Interviewer: The target is a histidine-containing phosphotransfer protein from Pentapetalae: MALSIVKGLLEQYVQSLFNEGIINEQFSRIQHLKMVGRTEHFVQLINSYCLDVESILAQLASSFDLPEVDFSKLAALAAEVTERSSRIGAEHVRLACVDLMRACEQMQKQKFLLALDWTKTEVTQTQNKLQVLVQMERRIMRLEAKQKI

The starting nanobody, numbered sequentially along its chain, is: QVQLVESGGGSVQAGGSLRLSCAASGKTSRIRVLGWFRQAPGKEREGVAALLVLWDDTYYADSVKGRFTVSLDNAKNTVYLQMNSLKPEDTALYYCAAARINRGGYLLPENYDYWGQGTQVTVSA

Backbone model:
């Protein structure tokens, strides 16, 4: 498949993620790394985000399962997911965290559990879509390396 | 993945009341926001009322505050719009809408993912 075709498909895919609202304009800013020849760093930012958020969600779940629920700790973990999502432009995850943080602030155990489930779902969906993007980026890098040789 | 069906529309004289219902089916556990919208002939669709599913928060257009009440029956997956003290200017096609993501701006149509087909409300002078 020609390099220009794969680049076109990637651009259409990224636009679809913007149109759906999964990513916002902050994601466009980190895409600048591709324009300065740092596509591997861009891919690593995405993968690190996904791994870090998955780890934080696991910490949220285990901390909630303790006999005494510490909502201050849960709020700090939820704020961390919010901050990391804002930095990369993962808008649906950031928005899910709003309800999670509100449940912590109001100390609402059942609403926290529902909001955490919703946040996990948005993280899974976002991760799956970003992995498709990563696969396209790695394909482009391989094709570009082949053209140089 | 979510279907919304409105009912309860009809004709009523000014000062009267109607209660609209919107039955949600499909993947309703993912719904975060429920809203009511209306569109009069030749006008843009406008937000009337909204409710956050997880929270008790409700929102109303200024033109309907104190006259309309939105409520939710989670057991029946049904949202209601109680419309009291109806005026001729309330005449419109009323739509139920749902959002899978809480985007804020609860009276803005662009923040909603699923729409019903509408139910007509006609208020005669």
């Amino acid at each position: 498949m020609a390099l220009s075709i794969v680049k076109g498909l990637l651009e259409q895919y990224v636009q679809s993620l913007f149109n759906e609202g999964i990513i916002n304009e902050q994601f466009s800013r980190i895409q600048h790394l591709k324009m300065v020849g740092r596509t591997e760093h861009f891919v690593q930012l995405i993968n690190s985000y996904c791994l870090d958020v998955e780890s934080i969600l696991a910490q949220l779940a285990s901390s909630f399962d303790l006999p005494e629920v510490d909502f201050s700790k849960l709020a700090a973990l939820a704020a961390e997911v919010t901050e990391r999502s804002s930095r990369i432009g993962a808008e649906h995850v950031r928005l899910a965290c709003v309800d999670l943080m509100r449940a912590c602030e109001q100390m609402q155990k059942q609403k926290f559990l529902l909001a955490l489930d919703w946040t996990k779902t948005e993280v899974t969906q976002t991760q799956n879509k970003l992995q498709v993007l990563v696969q396209m980026e790695r394909r482009i890098m391989r094709l570009e390396a082949k053209q140089k040789i | 993945q979510v279907q919304l069906v409105e009912s309860g529309g009809g004709s009523v004289q000014a000062g009267g009341s109607l209660r609209l219902s919107c039955a949600a089916s499909g993947k309703t556990s993912r719904i975060r926001v429920l809203g009511w919208f209306r569109q009069a002939p030749g006008k843009e669709r406008e937000g009337v009322a909204a409710l956050l599913v997880l929270w008790d928060d409700t929102y109303y257009a200024d033109s309907v505050k104190g006259r309309f009440t939105v409520s939710l029956d989670n057991a029946k997956n049904t949202v209601y719009l109680q419309m009291n003290s109806l005026k001729p200017e309330d005449t419109a096609l009323y739509y139920c809408a749902a959002a899978r993501i809480n985007r804020g701006g609860y009276l803005l149509p662009e923040n909603y993912d699923y729409w019903g087909q509408g139910t007509q409300v006609t208020v005669s002078a």

Designer: All structures and changes in binding here are computed predictions, with no laboratory measurement behind them.

Interviewer: The first round pairs W55→D in the binder's CDR2 with N102→W in CDR3. How does it compare with the start, our reference?

Designer: It ranks far worse, and the model cannot place it reliably. W55 hydrogen-bonds to the target's D99 and lies against D99, R102, A103 and K111, while the binder's N102 only grazes L95 and D99. Aspartate gives up a broad ring and brings negative charge near D99, though the added bulk at 102 could also be responsible.

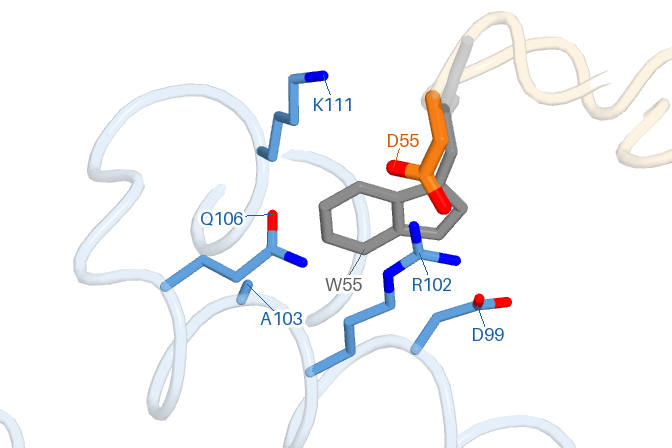
W55→D laid onto the earlier pose near target D99, R102 and K111, with the old side chain gray, the new one orange and target residues blue. In every panel, a dashed line is a polar contact in that particular model; the text follows the consensus of the predictions, so the two can differ.

Interviewer: What about R30→S in CDR1, W55→F, and Y106→G in CDR3?

Designer: Together they are expected to reduce affinity. Phenylalanine covers the same patch and reaches the target's Q106, but lacks the ring NH to hydrogen-bond with D99. The binder also loses hydrogen bonds from R30 to target T121 and from R100 to target Q125. Its position 106 has no lasting contact either way.

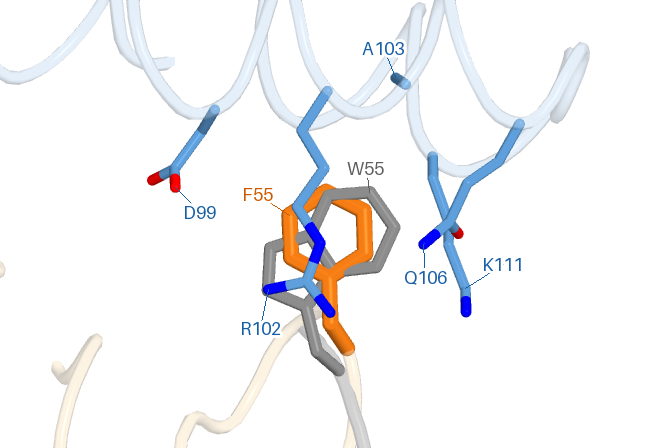
W55→F beside target D99, R102, A103, Q106 and K111.

Interviewer: And R32→L alone, in CDR1?

Designer: That is computed to be unfavorable. Leucine rests on the target's W118 as arginine does, but the binder's R100 loses its bond to Q125. Arginine's length and charge may suit that aromatic ring in a way a short, oily side chain cannot.

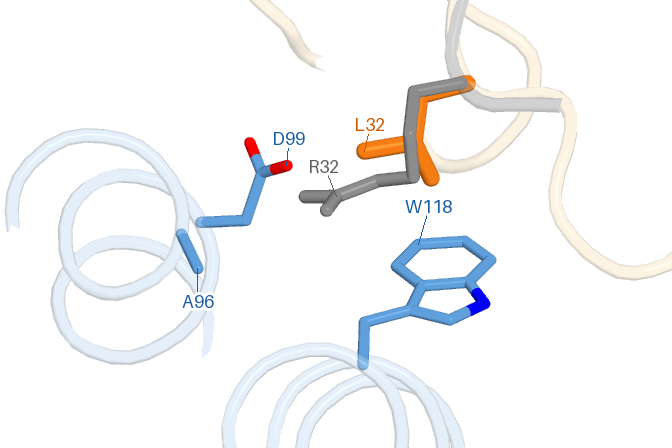
R32→L with target A96, D99 and W118.

Interviewer: How do I31→P in CDR1, L54→F in CDR2 and R103→L in CDR3 fare?

Designer: This variant is far less likely to bind, by the model, and has no dependable pose. In the reference, L54 nestles against target K111, L114 and W118, with its backbone hydrogen-bonded to K111. The binder's I31 and R103 make only glancing contacts. Phenylalanine might crowd the site, or proline might distort CDR1.

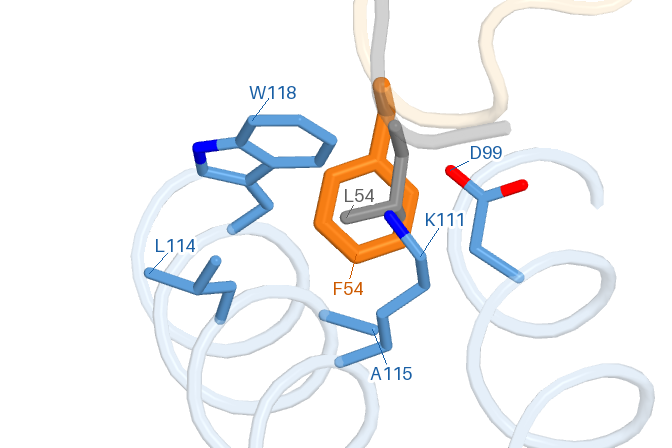
L54→F among target K111, L114, A115 and W118.

Interviewer: What does I101→S do in CDR3?

Designer: It ranks worse. Isoleucine lies against the target's H92, L95 and E122, and serine keeps only L95. Although the binder's L54 gains contact with D99, the small polar side chain probably leaves too much surface uncovered.

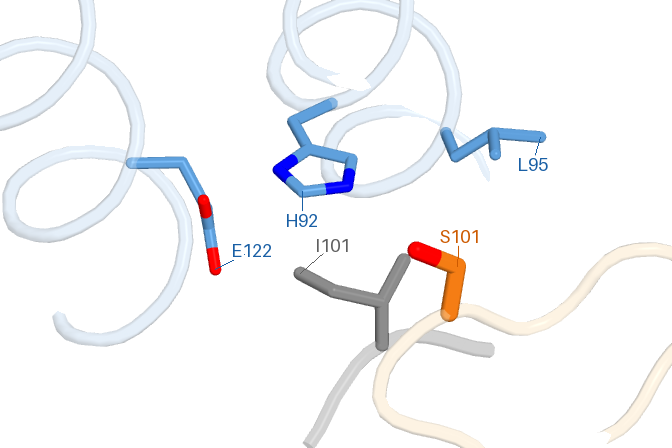
I101→S near target H92, L95 and E122.

Interviewer: Next come S29→D and I31→V in CDR1, with L52→D in CDR2.

Designer: Predicted affinity is essentially unchanged, so the reference stays. Position 29 loses its backbone hydrogen bond to target W118, position 31 still just brushes that residue, and position 52 loses a faint contact with target R102. The binder's D56 gains a salt bridge to K111, perhaps offsetting these losses and some reduced packing by L54 and W55.

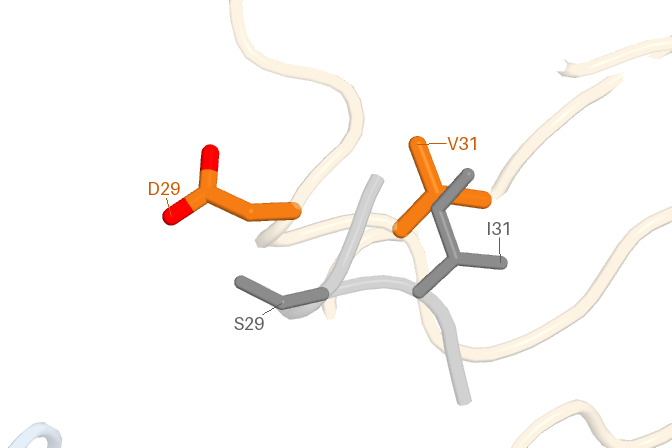
S29→D and I31→V, with no target residue close enough to be drawn.

Interviewer: Suppose L54→E and W55→E come with R100→L in CDR3?

Designer: The combination is computed to be strongly unfavorable, with no trustworthy placement. Two hydrophobic contact residues become acids near the target's D99, and leucine cannot reproduce R100's salt bridge to target E122 or its hydrogen bond to Q125. Any of these could contribute.

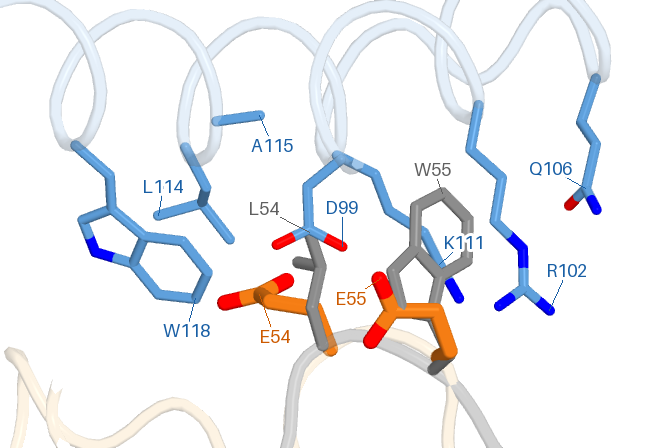
L54→E and W55→E laid onto the earlier pose near target D99, K111, L114 and W118.

Interviewer: What happens with R32→M and W55→Y?

Designer: The pair ranks far worse, and its pose is uncertain. Methionine removes the charge beside target W118. Tyrosine is aromatic, but its smaller ring and differently placed donor may not match tryptophan's fit at D99. Their effects cannot be separated.

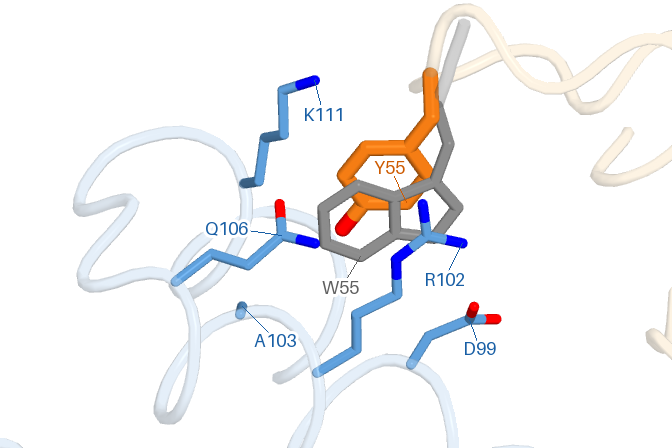
W55→Y laid onto the earlier pose near target D99, R102, A103 and K111.

Interviewer: And R32→T, L52→R and N102→L, one in each loop?

Designer: By the model, binding becomes much less likely, and no convincing complex emerges. Threonine may be too short to cover target W118, while arginine at 52 could be repelled by the target's R102. Leucine at binder position 102 also removes a polar group near D99.

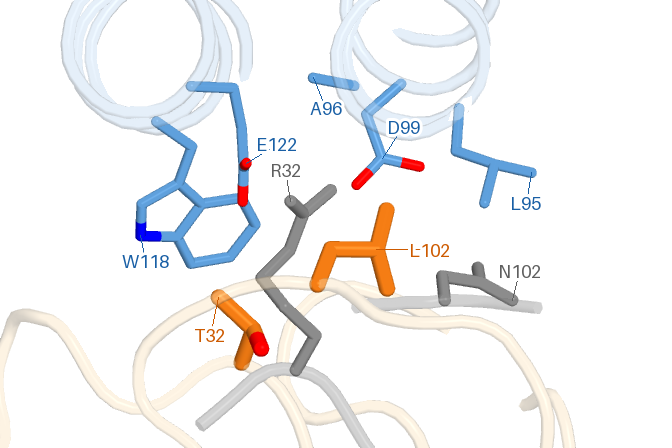
R32→T and N102→L with target L95, D99, W118 and E122.

Interviewer: How about R30→I and L52→H, with P109→V in CDR3?

Designer: These are expected to enhance affinity, and all three enter the new reference. Where leucine hardly reaches the target, H52 hydrogen-bonds to D99 and leans on W118, a plausible double use of a polar ring. The binder's R32 gains contact with E122, although position 30 loses its bond to T121 and W55 no longer packs against D99. Position 109 stays clear of the target. Histidine is the likeliest contributor, but it is not tested alone.

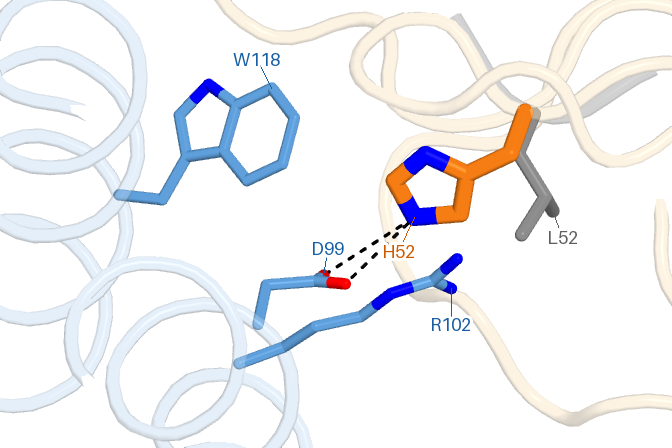
L52→H with target D99, R102 and W118.

Interviewer: From there, what do W55→Q and I101→S give?

Designer: A far worse ranking, without a reliable pose. Glutamine can donate a hydrogen bond but has no broad face for the target's R102, A103 and K111. Serine at 101 is already unfavorable alone, so the pair probably weakens two packing sites at once.

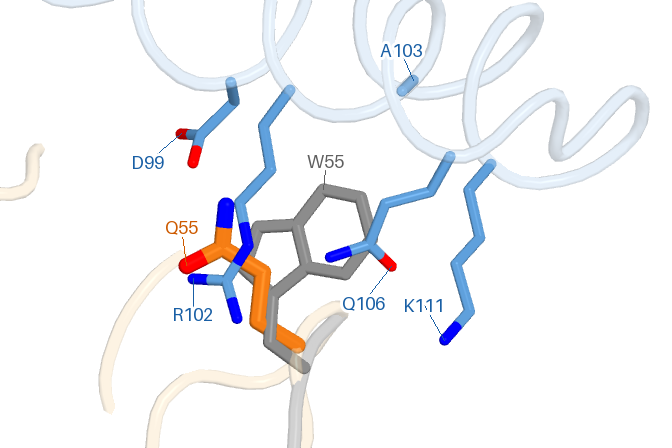
W55→Q laid onto the earlier pose beside target D99, R102, A103 and K111.

Interviewer: What about the binder's R103→Y by itself?

Designer: It is computed to be favorable and joins the reference. Arginine only skims the target's E20 and H92. Tyrosine hydrogen-bonds to H92 and the backbone of E20, and settles against H92 and L95, apparently putting both hydroxyl and ring to use. The binder's I101 gives up its L95 contact, while V53 gains one with W118.

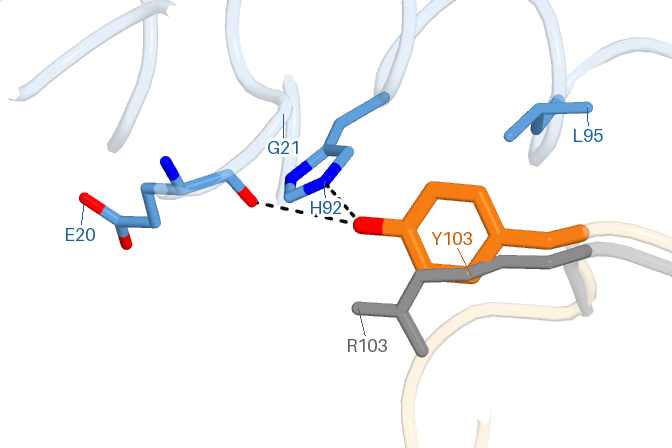
R103→Y near target E20, G21, H92 and L95.

Interviewer: And L54→D alone?

Designer: Predicted affinity falls steeply. The pose shifts, and aspartate merely brushes target L114, losing leucine's packing and the backbone bond to K111. The binder's S29 and R32 also let go of W118 and E122, respectively, and new salt bridges elsewhere do not compensate. Despite the nearby lysine, this site seems to need a well-fitting nonpolar side chain.

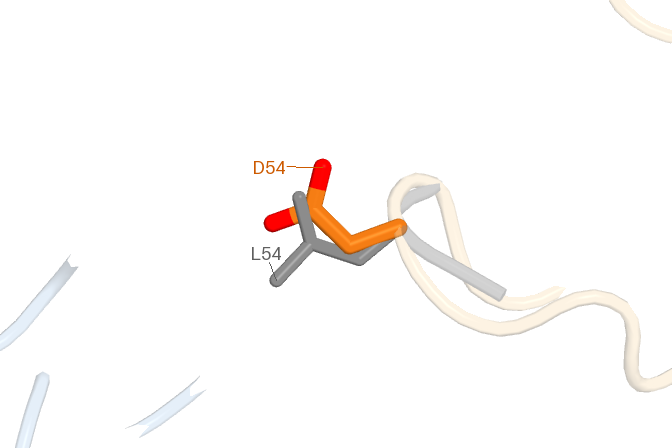
L54→D with the old binder laid onto the new pose and no target residue close enough to be drawn.

Interviewer: How do N102→S and G104→L work out in CDR3?

Designer: The variant is more likely to bind, by the model, and becomes the reference. S102 hydrogen-bonds to the target's D99, whereas asparagine only grazes L95. L104 puts a hydrophobic side chain on L95, where glycine has none to offer. The binder's Y103 trades its bond to E20 for one to D99 and gains contact with V98. The gain comes despite losing R100's salt bridge to E122 and L54's contact with L114.

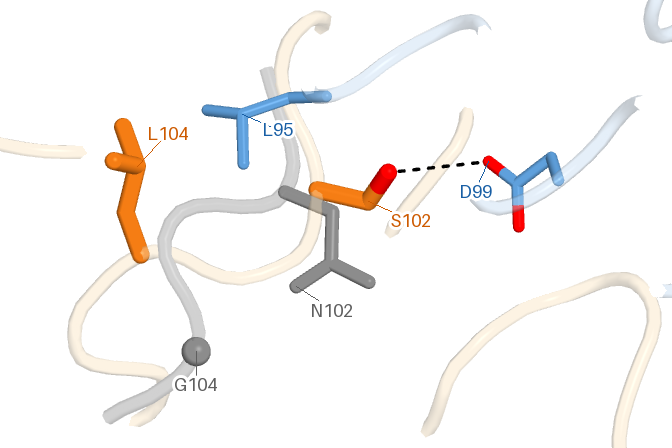
N102→S and G104→L beside target L95 and D99.

Interviewer: What if S102→N restores the asparagine while L104 stays?

Designer: That ranks worse, so serine remains. Position 102 loses its hydrogen bond to target D99, and the binder's Y103 leaves V98 and D99 to bond with E20 and H92 again. Even the return of R100's salt bridge does not make up for it. This isolates a benefit from serine, whose small size may let the loop approach D99.

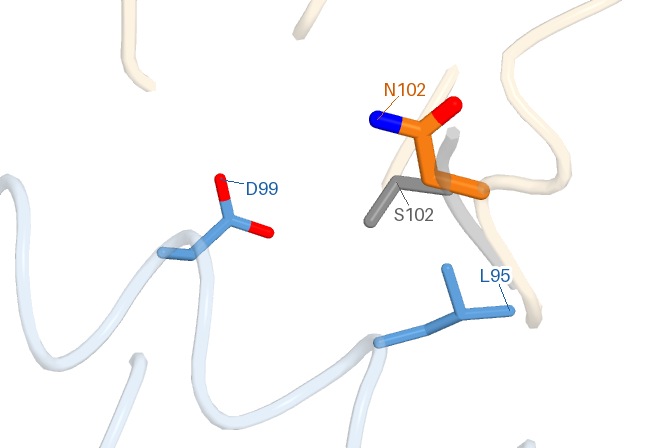
S102→N with target L95 and D99.

Interviewer: And I31→L with I101→Y?

Designer: They are expected to reduce affinity greatly. Position 31 still makes only light contact with target W118. Y101 packs against and hydrogen-bonds to both H92 and E122, where isoleucine contacts just H92. However, the binder's S102 loses D99, Y103 loses V98, and R32 loses its packing on E122. The larger ring may disturb its neighbors, though a role for L31 cannot be excluded.

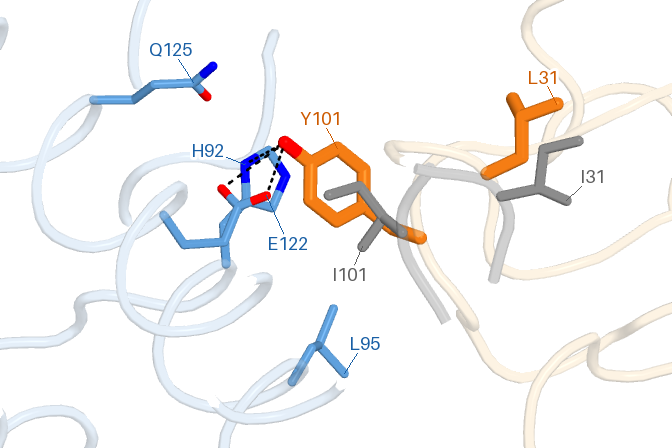
I101→Y and I31→L with target H92, L95, E122 and Q125.

Interviewer: What does I30→V do in CDR1?

Designer: It is computed to be neutral, and the reference keeps isoleucine. Both side chains only brush the target's W118, so one carbon fewer probably matters little.

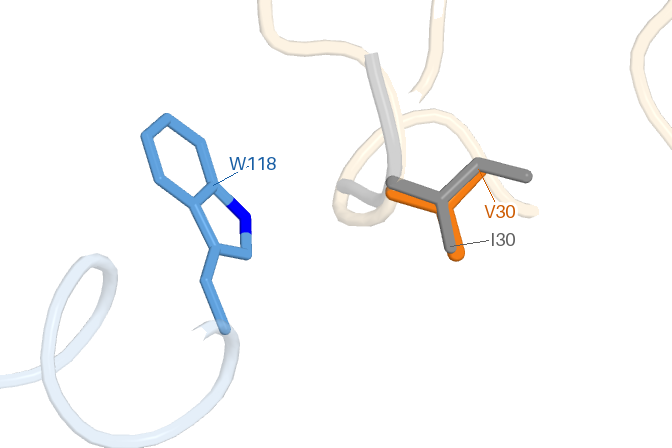
I30→V near target W118.

Interviewer: Which design comes out best overall?

Designer: The one carrying R30→I, L52→H, N102→S, R103→Y, G104→L and P109→V. It ranks far better than the start and has a confidently predicted interface: QVQLVESGGGSVQAGGSLRLSCAASGKTSIIRVLGWFRQAPGKEREGVAALHVLWDDTYYADSVKGRFTVSLDNAKNTVYLQMNSLKPEDTALYYCAAARISYLGYLLVENYDYWGQGTQVTVSA

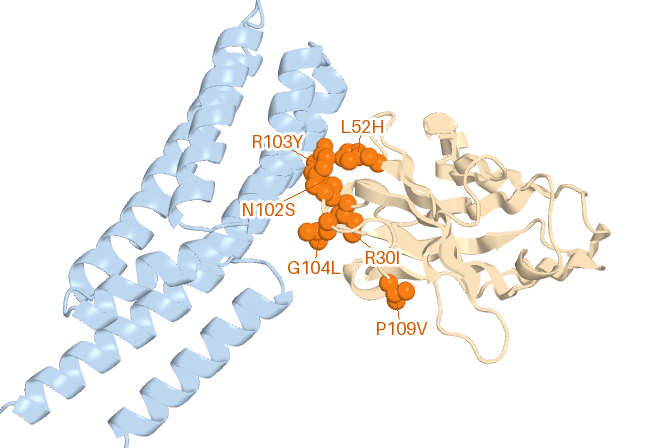
The whole final complex, with the target pale blue, the binder pale orange and side chains that differ from the start as orange spheres.

Interviewer: So what does this target want from a binder?

Designer: The predictions favor surrounding D99, on the target's helical face, with hydrogen-bond donors: the binder's H52, W55, S102 and Y103. They also favor covering target W118, here with R32, H52, V53 and L54, plus a backbone bond from S29. Charges work at specific partners, with binder R32 pairing with target E122 and binder D57 with target R102.

In CDR2, the model prefers leucine at 54 against target K111 and W118, and tryptophan at 55 across target R102, A103, Q106 and K111. In CDR3, it prefers isoleucine at 101 against H92, a small donor at 102 and tyrosine at 103 against V98. Leucine at 104 covers L95, though its separate benefit is untested.

The predictions argue against an acid at 54, serine at 101 and leucine in place of R32. Every variant replacing W55 also ranks worse, though always alongside other replacements. Extra contacts at one position deserve caution when the neighboring residues lose theirs.